# Substitutions in a minibinder against archaeal ribosomal protein L22

The target is 60S ribosomal protein L22 from Archaea.

Target sequence: MSENDTKELTIEVKDLSIEKEQHVDDLLRFLEEQLPQIEISRSGNEIGVVMPQQMSIRAIKLRIKKFLHRKNLTDKFRPISYKTANNQGYMIKEKRTLELTYY

Starting binder sequence: SLRAEAQAVFDVLADLKARAFRVDHPAYEPVRALVREALHLGKGPEDEQRRRVAALTRQAAEYERIIERAEREYRRRTGRDPAPQ

Predicted structure:
Amino acid sequence: MSENDTKELTIEVKDLSIEKEQHVDDLLRFLEEQLPQIEISRSGNEIGVVMPQQMSIRAIKLRIKKFLHRKNLTDKFRPISYKTANNQGYMIKEKRTLELTYY
Amino acid sequence: SLRAEAQAVFDVLADLKARAFRVDHPAYEPVRALVREALHLGKGPEDEQRRRVAALTRQAAEYERIIERAEREYRRRTGRDPAPQ
Repeated sequence: MSENDTKELTIEVKDLSIEKEQHVDDLLRFLEEQLPQIEISRSGNEIGVVMPQQMSIRAIKLRIKKFLHRKNLTDKFRPISYKTANNQGYMIKEKRTLELTYY
Repeated sequence: SLRAEAQAVFDVLADLKARAFRVDHPAYEPVRALVREALHLGKGPEDEQRRRVAALTRQAAEYERIIERAEREYRRRTGRDPAPQ
């Protein structure tokens, strides 16, 4: 056991929390239910995830998609890959920003 | 090996966490804390890590008995097995 077998990612949830704060709490519970292997916590509009190194970060994306489907939110939101100098993960972004033509 | 034993206890604790959740049992929170502890195994002196793995293994066995009893009660009360998510 000489090496760290964990990795981290962030889920940015600002758009989701603006829609309804309870959605973020529901998402935290859902991810913990679906992925008992992860450590998860919230700080403001970011959800931090610590997970086993061998677990694919795509598992998080798939569970976000499943959550949005179960909450009937797929018309409004989608997960987008997110990477900065210090973080990797996903942003749950409003589709209306990406699809609508202003009239 | 220590790594194999650490992986085994982590897998058991993760399973127990999911099982406790499915039957809505108070053991969920203490098992959740043990999963968190087990996730960070493998750093530090080997003697210390062996003691931590042994302690978690004993706790996992204790919670397994508790959760098995809770699952039997759930089946008796509802007539169904706890559904996985």

All structures and binding effects described here are computed predictions, and none has been measured.

## Binder helices 1 and 2 and the C terminus

Design 1 makes the substitutions F21Q in helix 1 and R32V and L39F in helix 2. The starting binder has no reliable placement on the target, so the old residues have no assignable contacts. The combination is predicted to be deleterious. Placement remains uncertain, leaving no structural explanation, and the starting sequence stays as the incumbent, the best design so far.

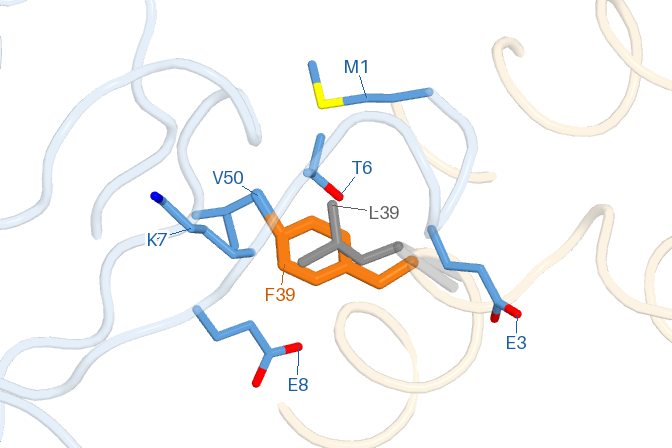
L39F near target T6 and V50, with the old binder superposed on the new pose, the old side chain gray, the new one orange and target residues blue. The close-ups each come from a single predicted structure, whose polar contacts are dashed; the text goes by what most predictions agree on, which may be fewer bonds.

Design 2 changes both ends of the binder with R3M and Q85W, again at positions with no known partners. This pair is predicted to be damaging. The binder still finds no dependable pose, and both substitutions are dropped.

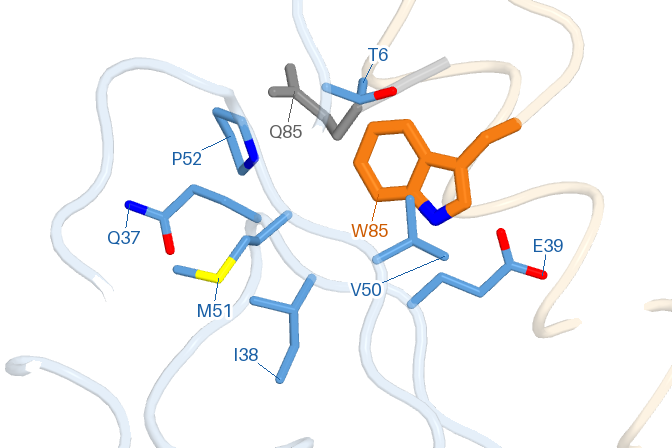
Q85W near target Q37, V50 and P52, with the old binder superposed on the new pose.

Design 3 carries only L41Y, near the end of helix 2, where the leucine has no defined contact. The substitution is predicted to be beneficial, and this design becomes the incumbent. The binder now adopts a recognizable pose, with Y41 lying against target N4. The larger ring may help it settle beside the target's N terminus.

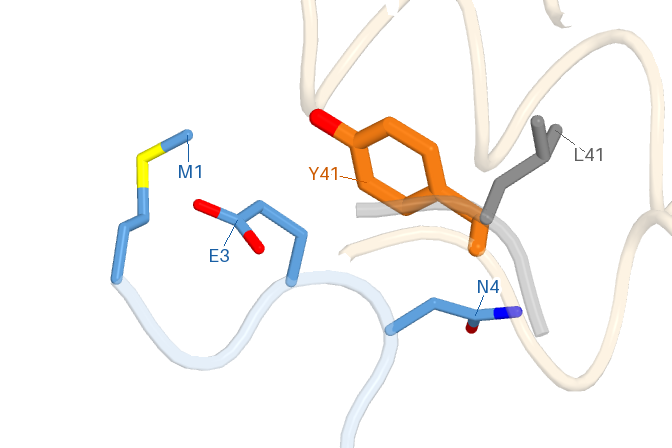
L41Y with target M1, E3 and N4.

Design 4 combines F21K and L39W. In the incumbent, binder F21 rests against target E33, and binder L39 against target T6, V50 and P52. The predicted effect is deleterious, and neither substitution is kept. The pose becomes uncertain again. Tryptophan may be too bulky for the leucine's site on the target's strands, although the lysine could also contribute.

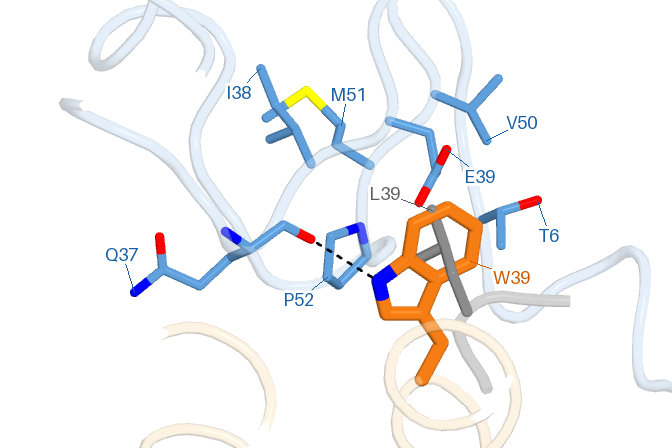
L39W with target T6, V50, P52 and their neighbors.

## Around the target's N terminus

Design 5 introduces A6R in helix 1, K43S at the end of helix 2 and G44Y in the following loop. None of the old residues touches the target consistently. Together they are predicted to be advantageous, and all three pass into the incumbent. Binder R6 forms a salt bridge with target D5, S43 grazes target M1, and Y44 has no stable partner. Elsewhere, binder K17 gains a salt bridge to target E32, and binder Q85 gains backbone hydrogen bonds with target E33 and R70, while binder R36 loses its salt bridge to target E39. The new charge pairs plausibly explain the gain, but no substitution is tested alone.

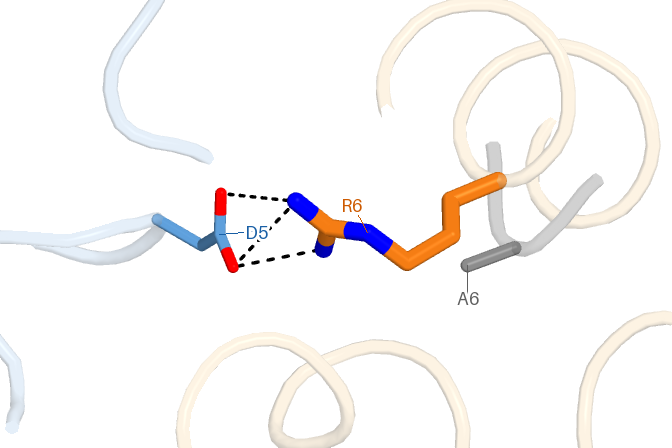
A6R with target D5.

Design 6 makes A27S, at a helix 2 position with no lasting target contact. The change is predicted to be neutral, so the incumbent stands. Serine also stays clear of the target. The two hydrogen bonds of binder Q85 disappear, which suggests that they contribute little.

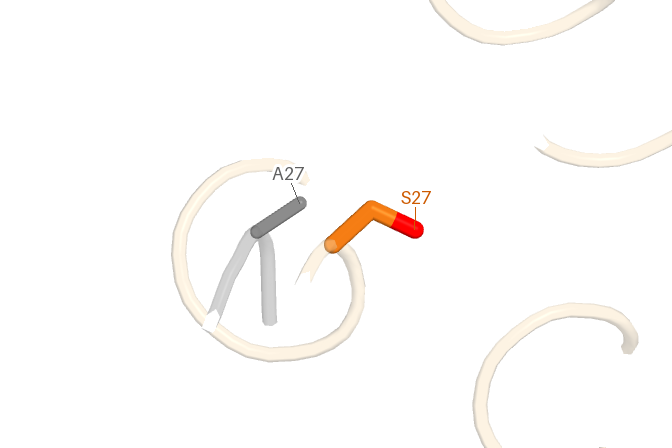
A27S, with no target residue close enough to be drawn.

Design 7 tests G42I in helix 2, where the glycine makes a backbone hydrogen bond with target D5. Isoleucine is predicted to be damaging, and glycine is retained. The new side chain presses against D5 and the hydrogen bond is lost. A branched hydrocarbon is probably a poor neighbor for the aspartate and may hinder the backbone's close approach.

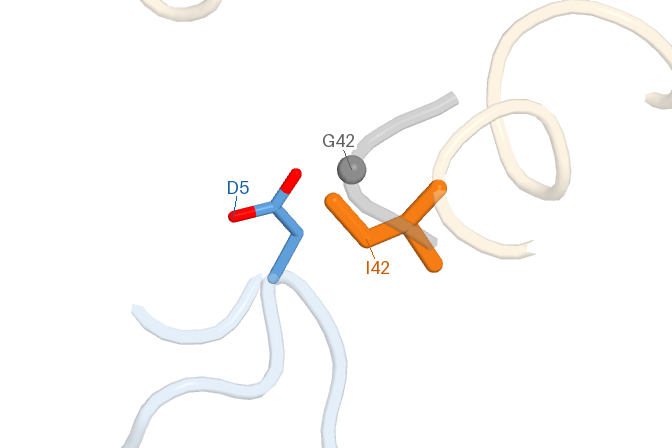
G42I with target D5.

## Helix 1 and the target's P36 loop

Design 8 pairs A14T with F21R. Binder A14 lies against target P36, and binder F21 against target E33. The pair is predicted to be strongly beneficial and is carried forward. T14 reaches both P36 and Q37 of the target, while R21 keeps the packing against E33 and adds a salt bridge to it. Fuller coverage of the loop and a matched charge may both help, though their shares cannot be separated. The gain comes despite the loss of both Q85 hydrogen bonds and of one between binder Q7 and target Q54.

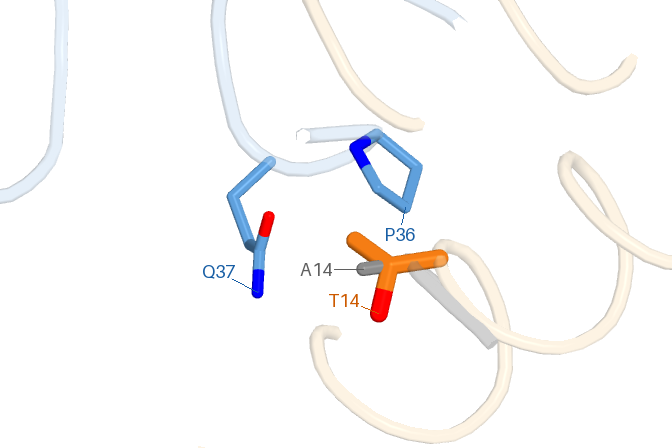
A14T with target P36 and Q37.

Design 9 makes T14V and A18V. Binder T14 contacts target P36 and Q37, whereas A18, a helical turn further on, only brushes P36. These substitutions are predicted to be advantageous, giving a new incumbent. V14 keeps both of threonine's partners, and V18 now sits firmly against P36. Valine resembles threonine in shape but lacks its hydroxyl, so the two valines probably give the proline ring a more complete nonpolar cover.

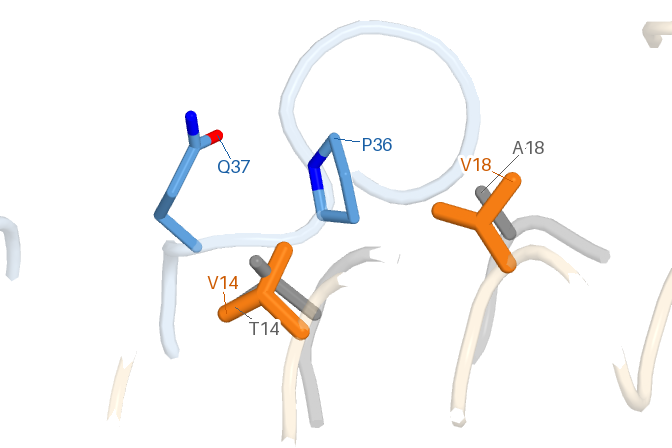
T14V and A18V with target P36 and Q37.

## Peripheral positions and the flanks of the interface

Design 10 restores leucine with Y41L and adds A55E and Y63H in helix 3. None of the three old residues, Y41 included, contacts the target consistently in the incumbent. The set is predicted to be beneficial and is adopted. The new residues make no steady contacts either, and binder R36 loses a hydrogen bond to the backbone of target I40, so the contacts do not explain the gain. The tyrosine that helped earlier appears dispensable in this background.

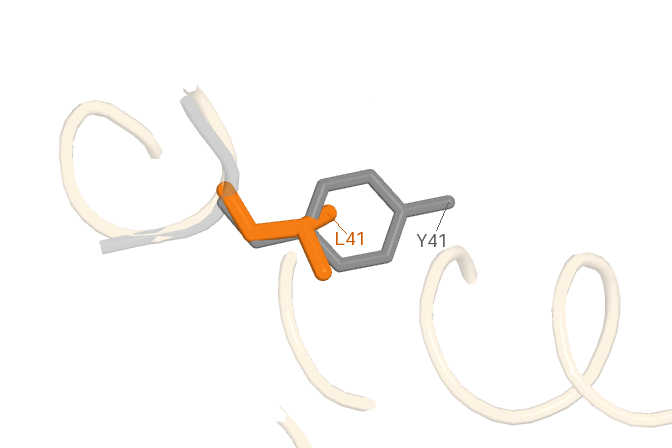
Y41L, with no target residue close enough to be drawn.

Design 11 makes R6K and V9A in helix 1. Binder R6 pairs with target D5, while V9 has no regular target partner. Although chemically modest, the changes are predicted to be deleterious, and the incumbent is unchanged. K6 preserves the salt bridge and also touches target M1, but binder K17 stops packing against target E32. Lysine may hold the aspartate less well than arginine does, or the smaller residue at position 9 may support the helix less well.

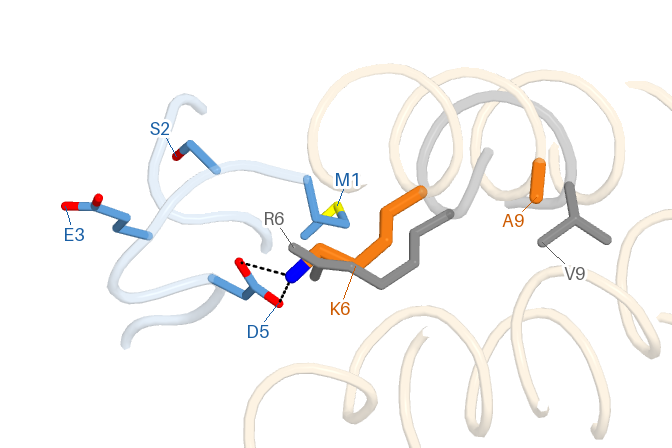
R6K and V9A with target M1, S2, E3 and D5.

## The target's helix, loop and strands

Design 12 combines F10M, R32Y and Y44F. Binder F10 lies on target Q37 and P52, binder R32 packs and forms a salt bridge with target E32, and Y44 has no steady contact. The result is predicted to be severely damaging and is not kept. M10 touches Q37 but no longer P52. Y32 still packs against target E32 and makes hydrogen bonds to it and to the backbone of target I40, and binder Q7 regains its bond to target Q54. However, binder K17 also lets go of E32, leaving that glutamate without either salt bridge. The new hydrogen bonds apparently cannot offset the lost charge pairing and aromatic packing.

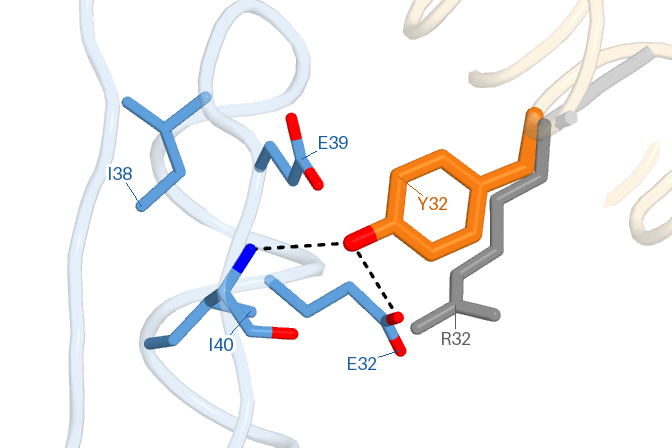
R32Y with target E32, I38, E39 and I40.

Design 13 makes R6Y, F10Y and K17L along helix 1. Binder R6 pairs with target D5, and F10 covers target Q37 and P52. K17 packs against target E32 and P36, with a salt bridge to the former and a hydrogen bond to the latter's backbone. The predicted effect is strongly deleterious, and the incumbent remains. No reliable pose survives. Removing two positive charges that face acidic residues is a likely cause, though the added hydroxyl at position 10 may also matter.

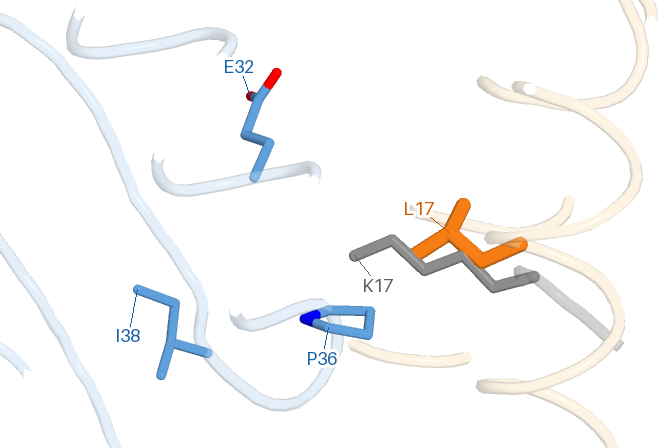
K17L with target E32, P36 and I38.

Design 14 introduces V14L, L39I and, in helix 3, Q49D. Binder V14 contacts target P36 and Q37, L39 contacts target T6, V50 and P52, and Q49 has no stable partner. This combination is predicted to be highly damaging and is discarded. The binder's placement becomes uncertain. Both interface substitutions preserve hydrophobicity, so a mismatch in shape is plausible, although an effect of the aspartate cannot be excluded.

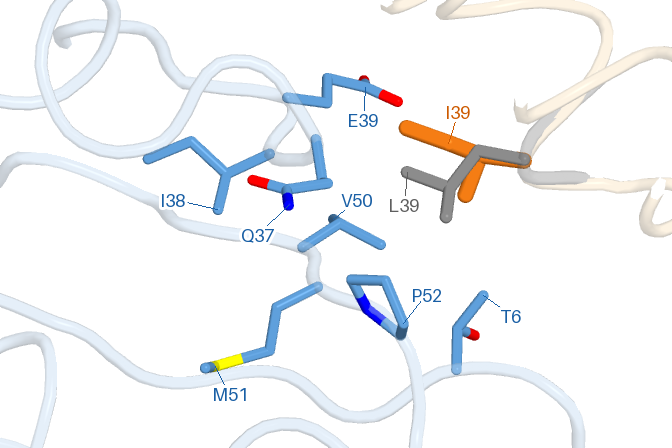
L39I near target T6, V50 and P52, with the two designs superposed.

Design 15 pairs R6Y with F10M, replacing the binder's arginine at target D5 and its ring at target Q37 and P52. The pair is predicted to be severely deleterious, and neither is retained. A defined pose is again lost, this time with binder K17 unchanged. Since F10M still allows a pose in design 12, losing R6 may add to the harm, but the accompanying substitutions differ.

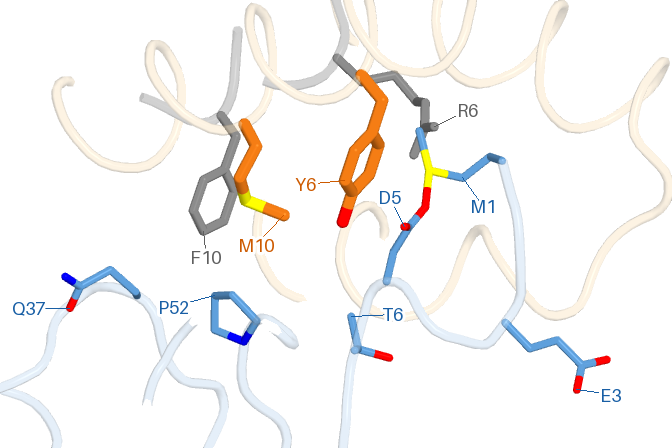
R6Y and F10M with target D5, Q37, P52 and nearby residues.

Design 16 tests P45W in the loop after helix 2, where the proline makes no consistent target contact. The substitution is predicted to be damaging, so proline stays. Tryptophan gains no steady contact, and the interface offers no explanation. Proline may help by restraining the binder's own loop.

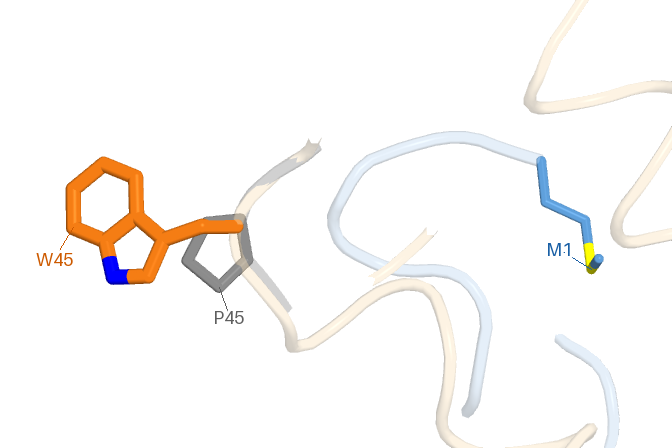
P45W with target M1.

Design 17 combines R36T, L39I and Y44N. Binder R36 lies against target E39, binder L39 spans target T6, V50 and P52, and Y44 has no regular partner. These changes are predicted to be strongly deleterious and are rejected. T36 still touches target E39, but I39 reaches only T6 and V50, and binder K17 loses both its packing and its salt bridge with target E32. Isoleucine branches closer to the backbone than leucine, which may explain the missed P52 contact and would also fit design 14. Neither design isolates that substitution.

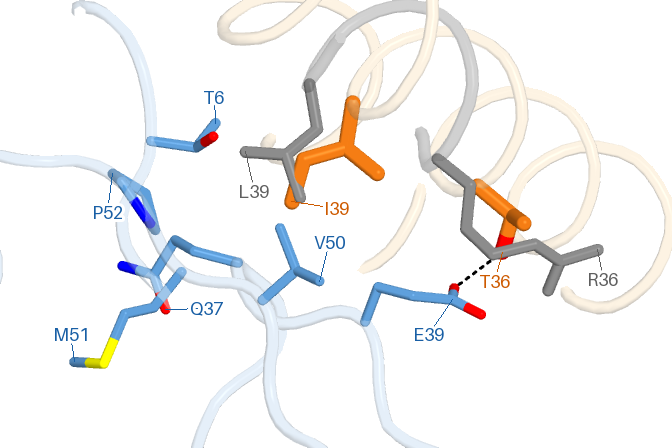
L39I and R36T with target T6, E39, V50, P52 and their neighbors.

## What the target asks of a binder

Design 10 is the best overall, with a confidently modelled interface and a large predicted advantage over the start. It carries A6R, A14V, A18V, F21R, K43S, G44Y, A55E and Y63H.

Final binder sequence: SLRAERQAVFDVLVDLKVRARRVDHPAYEPVRALVREALHLGSYPEDEQRRRVAELTRQAAEHERIIERAEREYRRRTGRDPAPQ

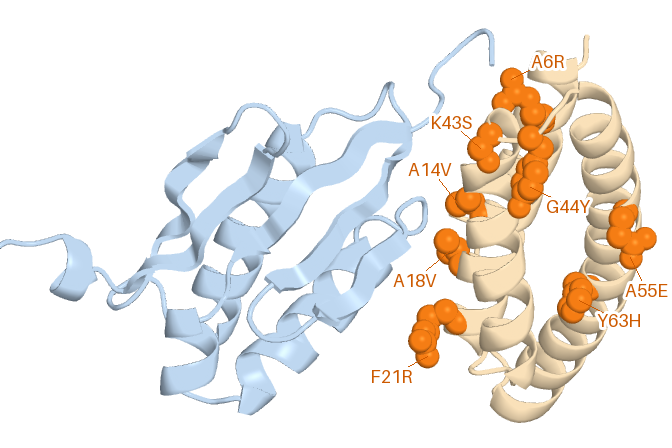
The final complex, with the target pale blue, the binder pale orange and side chains that differ from the start shown as orange spheres.

The predictions favor long, positively charged side chains opposite two acidic sites: binder R3 and R6 at target D5, and binder K17 and R32 at target E32. Binder R36 and H40 meet target E39 through packing and a hydrogen bond, respectively. R21 arrives with a large predicted gain, but its salt bridge to target E33 is not among the final contacts, so its role is less certain.

Between the charged sites, the models favor nonpolar side chains of particular shapes. Valines at binder positions 14 and 18 cover target P36, phenylalanine at 10 spans target Q37 and P52, and leucine at 39 fits target T6, V50 and P52.

The predictions argue against removing the charges that face target D5 and E32, and against reshaping binder F10, V14 or L39, even conservatively. That evidence comes from combined substitutions, so it does not fix the cost of any one. Single substitutions support keeping binder G42 and P45 over the bulky hydrophobic replacements tried there.